Scientist: The target is UPF0250 protein BU488 from Buchnera aphidicola subsp. Acyrthosiphon pisum.

Target sequence: MKTKLREMLRFPCFFTYKIIGLAQPELIDQIIKVIQIQIPGDYTPQVKSSNRGNYLSVSITICAKNFEQIECLYHEISKINIVRMVL

Starting nanobody, numbered sequentially along the chain: QVQLVESGGGVVQPGRSLRLSCAASGFSISYYWLGWYRQAPGKQRELVASIDPAGIITNYADSVKGRFTISRDNSKNTMYLQMNSLKPEDTAVYYCATLGWSEDDGFVADHWGQGTQVTVSS

Modelled complex:
């Protein structure tokens, strides 16, 4: 997670992750489960396929109370085996 | 002049290790996600490992998980791939690249290396 982001954000705020992972059925559910553990809520992720169909781009917005929540979710989402990048 | 240069490839026996290096010049890697790709003959190029700008978050393809370790040293402008327990299936040209995402094109790179050959055979 970039240190400049900590300086630029004021909390509480809405923060959107873009998650790139393998195009497999469990990707979205695994992302939501990780987010629900830290920040329970109703999430409506926006999903796009890559042109070749090998990857999904999942955008999901959270309401973060502090930078530590953003950093924790960054790490926990990245631990998902089929995730390849978190932006 | 902007470039990425891979080194450390070679011919090794199964079960042995190699360490690849990727030295960047002409730009800073500090703000990039970076990746190692490989391409075996007749196959599509595949992303085998990726690393975030801070060097904290790493991801691996299932085929290399537990055997390969990606790392970076931003002060040396260099990325590494430690490849342990090498198998004949790991034989490929290995490329380092910046790792970005385009909604239209998928994974994209501002910069690619020219590749280094890794051959695992007895």
């Amino acid at each position: 997670m970039k240190t400049k982001l900590r300086e630029m954000l004021r909390f509480p705020c809405f923060f959107t992750y873009k998650i790139i992972g393998l195009a497999q059925p469990e990707l979205i559910d695994q992302i939501i489960k990780v987010i629900q553990i830290q920040i329970p809520g109703d999430y409506t992720p926006q999903v796009k396929s890559s042109n070749r169909g090998n990857y999904l781009s999942v955008s999901i917005t959270i309401c973060a109370k502090n930078f530590e929540q953003i950093e924790c979710l960054y790490h926990e989402i990245s631990k998902i085996n089929i995730v390849r990048m978190v932006l | 002049q902007v470039q990425l240069v891979e080194s450390g490839g070679g011919v090794v026996q199964p079960g042995r290790s190699l360490r690849l290096s990727c030295a960047a010049s002409g730009f800073s890697i500090s703000y990039y996600w970076l990746g190692w790709y490989r391409q075996a003959p007749g196959k599509q190029r595949e992303l085998v490992a990726s690393i975030d700008p801070a060097g904290i978050i790493t991801n691996y393809a299932d085929s290399v998980k537990g055997r390969f370790t990606i790392s970076r040293d931003n002060s040396k402008n260099t990325m590494y791939l430690q490849m342990n327990s090498l198998k004949p299936e790991d034989t490929a040209v290995y490329y380092c690249a910046t790792l970005g995402w385009s909604e239209d094109d998928g994974f994209v790179a501002d910069h690619w290396g020219q590749g280094t050959q890794v051959t695992v055979s007895s």

All structures and binding outcomes here are computed, not measured.

Is A54→F in the binder's CDR2 likely to hurt the interaction?

Colleague: No, predicted binding stays about the same. Alanine has no consistent partner, while phenylalanine reaches target M1 and Y74. Other contacts come and go, perhaps cancelling any gain, so the starting sequence remains the working design.

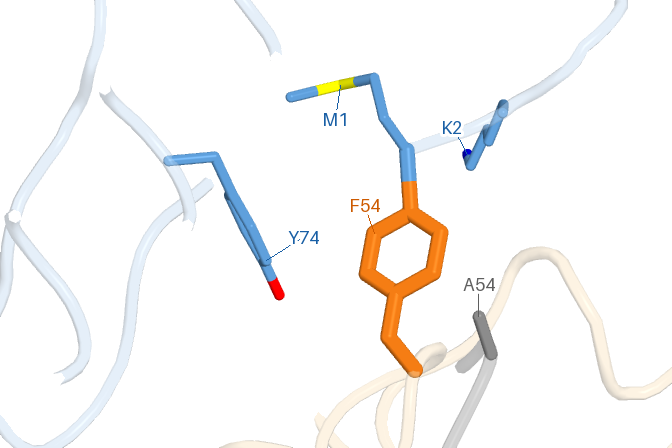
A54→F beside target M1, K2 and Y74, with the old side chain gray, the new one orange and target residues blue. Dashes in these pictures mark polar contacts in a single prediction; the text goes by what most predictions agree on, which may be fewer bonds.

Scientist: Evaluate F107→L in CDR3: better binder, worse binder, or equivalent?

Colleague: Worse, by prediction, so F107 stays. Its ring lies against target I20, Y55 and M85, and the mutant has no reliable bound pose. Leucine is also hydrophobic, but may cover this patch less well.

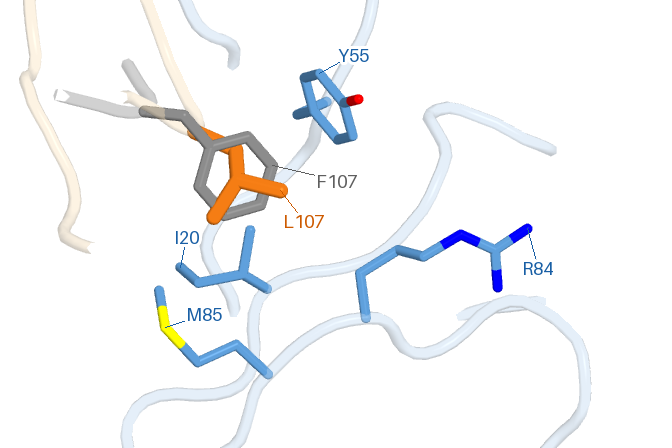
F107→L with target I20, Y55, R84 and M85.

Scientist: Which way does binding move with Y31→L in CDR1, I56→S in CDR2 and G106→Y in CDR3?

Colleague: Sharply downward in the prediction, and we keep none. Binder I56 rests on target H75, while Y31 and G106 only graze target K2 and S50, respectively. The mutant cannot be placed confidently. Lost packing or reduced loop flexibility could be responsible.

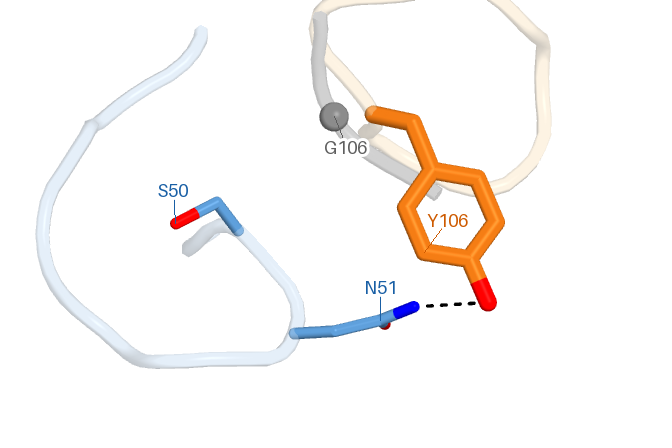
G106→Y with target S50 and N51.

Scientist: Describe the change in predicted affinity from Y31→L, W33→L and F107→W.

Colleague: It falls steeply, so the working design stands. W33 in CDR1 sits against target M85 and V86 and hydrogen-bonds to the V86 backbone, which a leucine side chain cannot do. With no dependable pose, that loss cannot be separated from the other replacements.

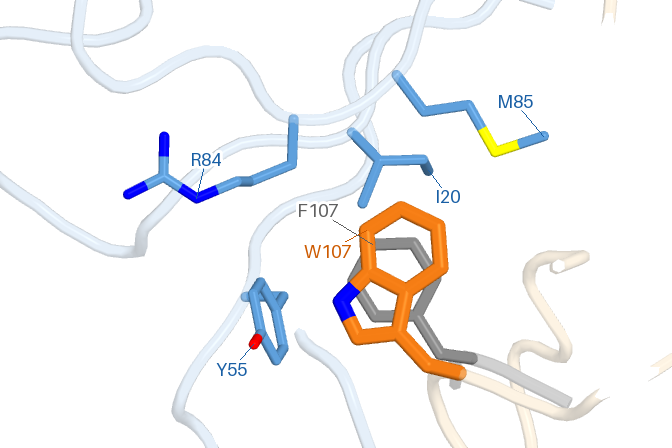
F107→W with target I20, Y55, R84 and M85.

Scientist: Does binding survive W33→L, G106→Y and F107→W intact?

Colleague: No, it is predicted to weaken greatly, and the mutant is dropped. Again the pose is uncertain. Binder position 33 loses its hydrogen-bond donor, and larger rings might crowd CDR3 near target S50 and M85.

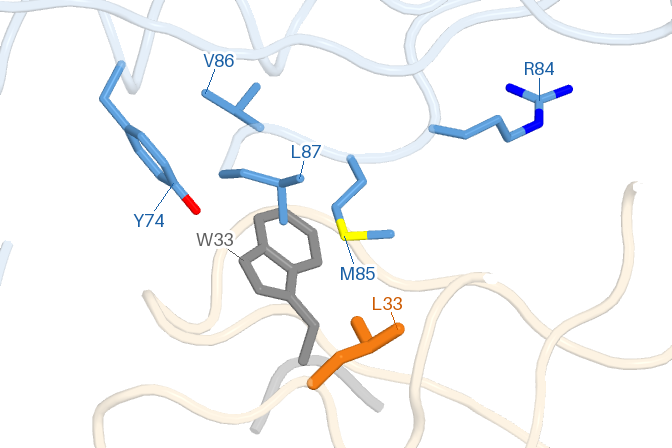
W33→L with target Y74, R84, M85, V86 and L87.

Scientist: Are E103→L, D104→H and D105→L in CDR3 likely to hurt?

Colleague: Yes, predicted binding is far worse, so they are left out. Binder E103 forms a salt bridge with target K18 and a hydrogen bond to S57. Target N51 bonds to the binder's D104 backbone and brushes D105. No convincing pose emerges, suggesting that this polar region prefers an acidic loop.

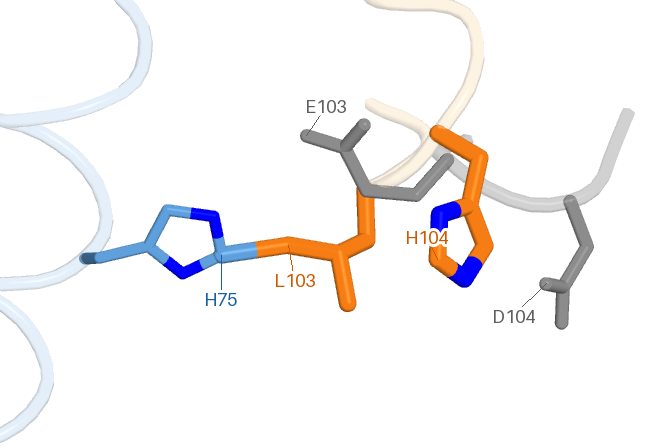
E103→L and D104→H with target H75, the old binder overlaid on the new pose.

Scientist: Evaluate W33→Y, A54→F and E103→D: better, worse, or equivalent?

Colleague: Slightly better in predicted binding, and this becomes the working design. Y33 retains the target M85 contact and V86 backbone bond, and adds a hydrogen bond to target Y74. F54 meets target M1, Y74 and H75. The shorter D103 keeps target K18 and S57 and also pairs with K48. A54→F alone was neutral, and no single replacement can take the credit.

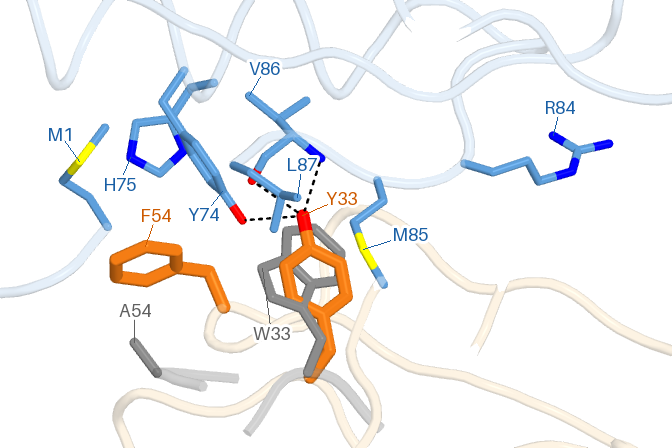
W33→Y and A54→F with target M1, Y74, H75, R84, M85, V86 and L87.

Scientist: For L99→V, W101→Y and F107→V in CDR3, what is the direction of any change?

Colleague: Downward: modelled binding deteriorates, and we keep none. Either residue at binder position 99 only skims target M85. Y101 trades target S50 for S57, while V107 keeps target Y55 but loses M85. The smaller side chains probably cover these strands less fully.

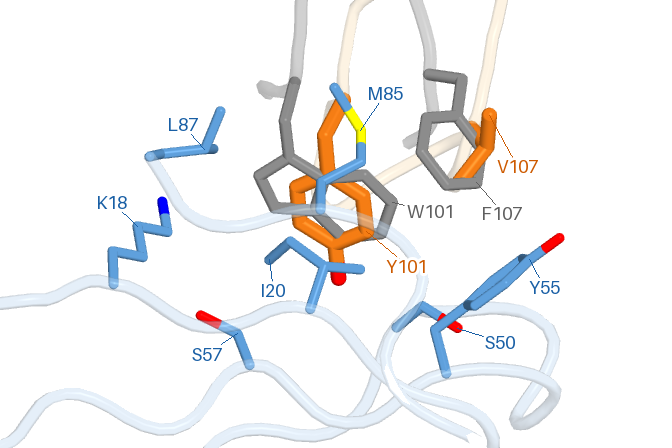
W101→Y and F107→V with target K18, I20, S50, Y55, S57, M85 and L87.

Scientist: What happens to predicted affinity with Y31→L, Y33→V and P53→M?

Colleague: It falls, so the working design is unchanged. Binder Y31 contacts target K2 and T3, and P53 in CDR2 lightly touches target Y74. The new pose is unreliable, but neither leucine nor valine has tyrosine's hydroxyl, so lost hydrogen bonds to target T3, Y74 and V86 are a plausible cause.

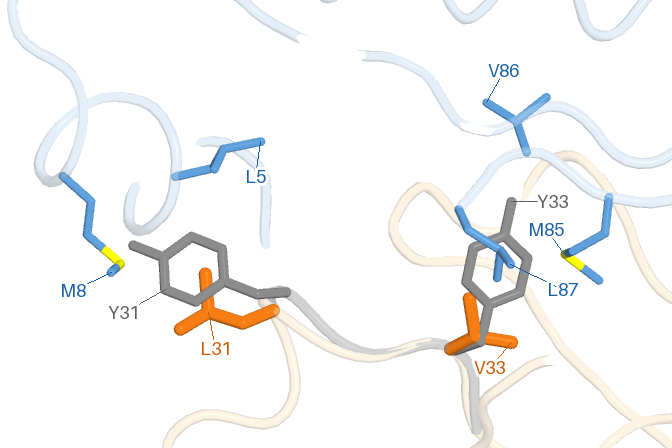
Y33→V and Y31→L with target L5, M8, M85, V86 and L87, the old binder overlaid on the new pose.

Scientist: Does binding survive F54→S, D103→E and D110→E intact?

Colleague: No, it is expected to weaken, and the mutant is set aside. Serine only grazes target M1, Y74 and H75, where the ring sat snugly. E103 keeps the salt bridge to target K18 but loses K48. Binder position 110, in CDR3, has no regular partner either way, making the other replacements likelier causes.

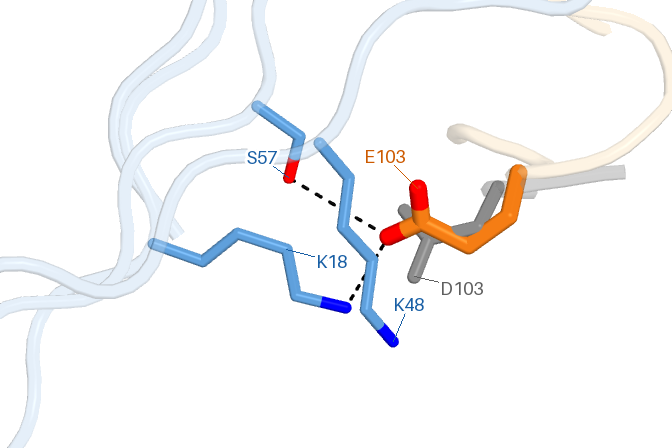
D103→E with target K18, K48 and S57.

Scientist: Could you tell me whether Y33→L, P53→V and F54→Y are likely to hurt?

Colleague: Yes, severely in the prediction, so none is kept. There is no trustworthy pose to inspect. Leucine cannot reproduce Y33's hydrogen bonds to target Y74 and V86, though the CDR2 replacements beside target Y74 may also matter.

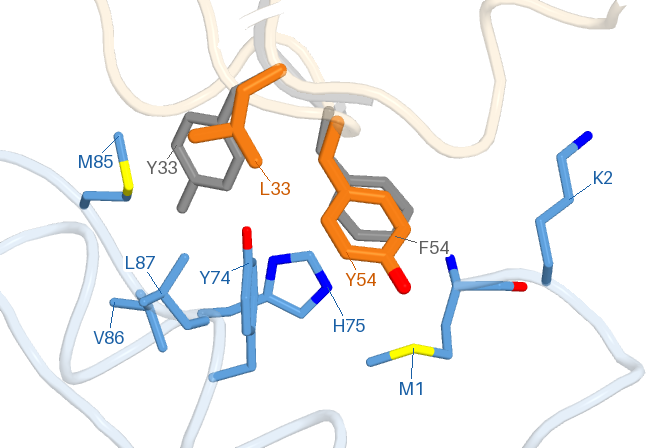
F54→Y and Y33→L with target M1, K2, Y74, H75, M85, V86 and L87.

Scientist: Evaluate I57→L in CDR2: better, worse, or equivalent?

Colleague: A better predicted binder, and L57 joins the working design. It keeps isoleucine's contacts with target S78, V83 and R84 and also reaches M85. Branching farther from the backbone may let an equally large side chain fit better between the target's helix and strand.

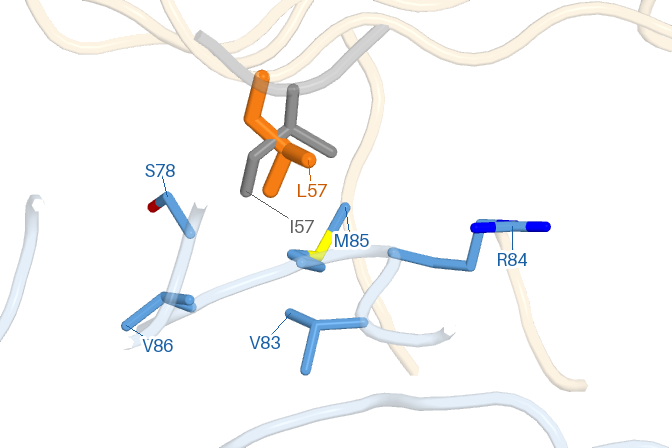
I57→L with target S78, V83, R84, M85 and V86.

Scientist: Which way does binding go with Y33→P, P53→V and D103→G?

Colleague: Far downward, as computed, and we discard them. The mutant has no credible pose. Proline removes the ring against target M85 and may distort CDR1, while glycine removes the charge that pairs with target K18 and K48. The effect of P53→V cannot be separated out.

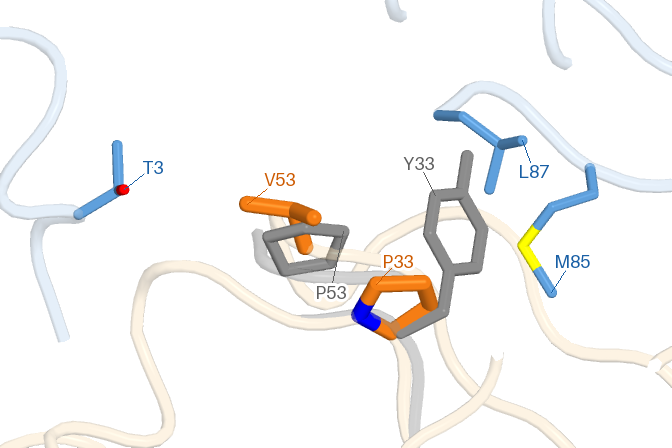
Y33→P and P53→V with target T3, M85 and L87, the old binder overlaid on the new pose.

Scientist: Describe the change in predicted affinity from I56→V.

Colleague: It holds about steady, so the working design keeps I56. Valine still meets target H75 but gives up Y74 and S78. Gains elsewhere, including a hydrogen bond from binder N59 to the target R84 backbone, may compensate.

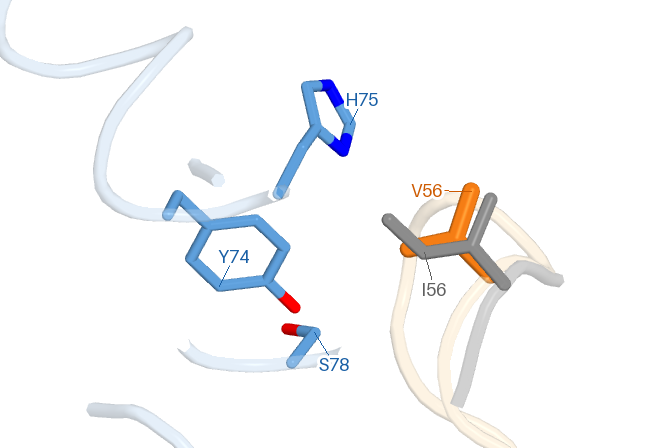
I56→V with target Y74, H75 and S78.

Scientist: Does binding survive W101→F intact?

Colleague: No, predicted binding weakens, so W101 stays. Phenylalanine retains target I20 and Y55 but loses S50. Binder Y33 also loses its bond to target Y74, and D103 its salt bridge to target K48, despite new bonds to N51. The larger ring may help seat the whole loop.

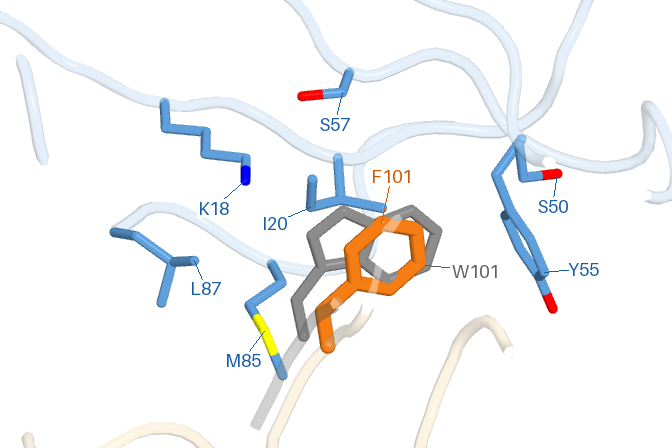
W101→F with target K18, I20, S50, Y55, S57, M85 and L87.

Scientist: Are Y31→S, I56→V and G100→R likely to hurt?

Colleague: No, they are predicted to help, and all enter the working design. S31 and CDR3's R100 make no lasting target contact, where their predecessors made only faint ones. V56 keeps target Y74 and H75 but loses S78.

The pose shifts: binder W101 exchanges target S50 for R84 and M85, and D104 gains a bond to the target N51 backbone, while binder Y33 and N59 lose bonds to target Y74 and R84. The replaced residues' own contacts don't explain the gain.

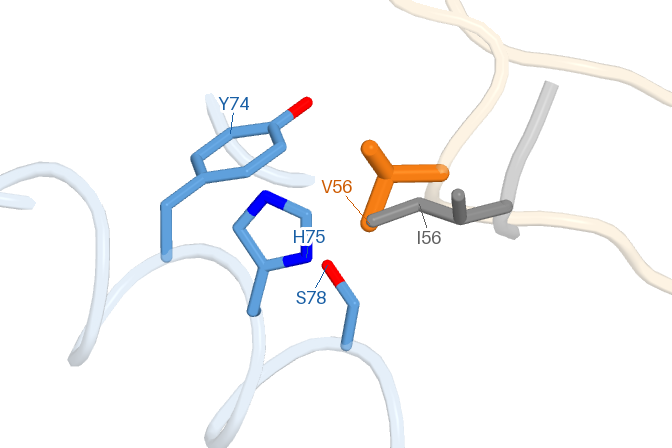
I56→V with target Y74, H75 and S78.

Scientist: Evaluate W101→L: better, worse, or equivalent?

Colleague: Far worse in predicted binding, so tryptophan remains. It spans target I20, Y55, R84 and M85, and the leucine mutant cannot be positioned reliably. Together with W101→F, this suggests that the site needs a broad ring, beyond hydrophobicity alone.

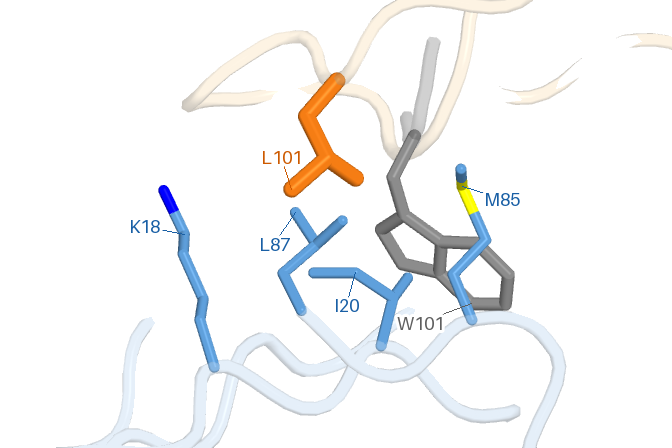
W101→L with target K18, I20, M85 and L87, the old binder overlaid on the new pose.

Scientist: Which design is best overall?

Colleague: The one carrying Y31→S, W33→Y, A54→F, I56→V, I57→L, G100→R and E103→D. It is predicted to bind far better than the start, with moderate confidence in its interface.

Final sequence: QVQLVESGGGVVQPGRSLRLSCAASGFSISSYYLGWYRQAPGKQRELVASIDPFGVLTNYADSVKGRFTISRDNSKNTMYLQMNSLKPEDTAVYYCATLRWSDDDGFVADHWGQGTQVTVSS

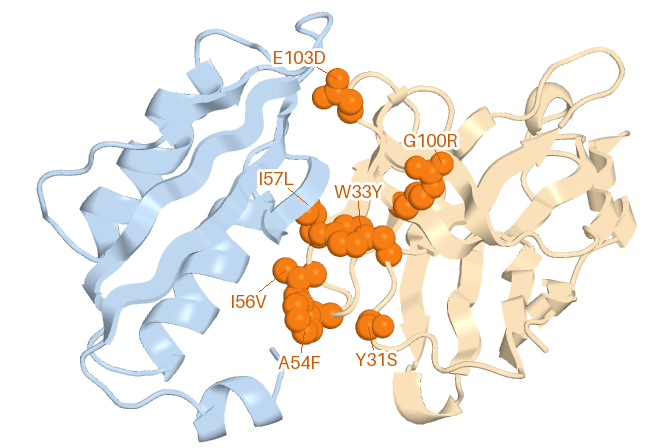
The final complex, with the target pale blue, the binder pale orange and side chains that differ from the start as orange spheres.

Scientist: What does this target want from a binder?

Colleague: The predictions favor aromatic cover over target I20, Y55 and M85, from binder W101 and F107, and leucine at binder position 57 against target S78 and V83 to M85. Single replacements support each choice.

With less certainty, they favor a hydrogen-bonding aromatic at binder position 33 for the target V86 backbone, and hydrophobic residues at 54 and 56 along the target helix bearing Y74 and H75. They also favor acidic residues at binder positions 103 to 105, which in the final model hydrogen-bond to the target loop from S50 to N54 and form a salt bridge with R52.

They disfavor smaller side chains at binder positions 101 and 107, and combinations that remove the ring at 33 or strip the acidic loop of its charge.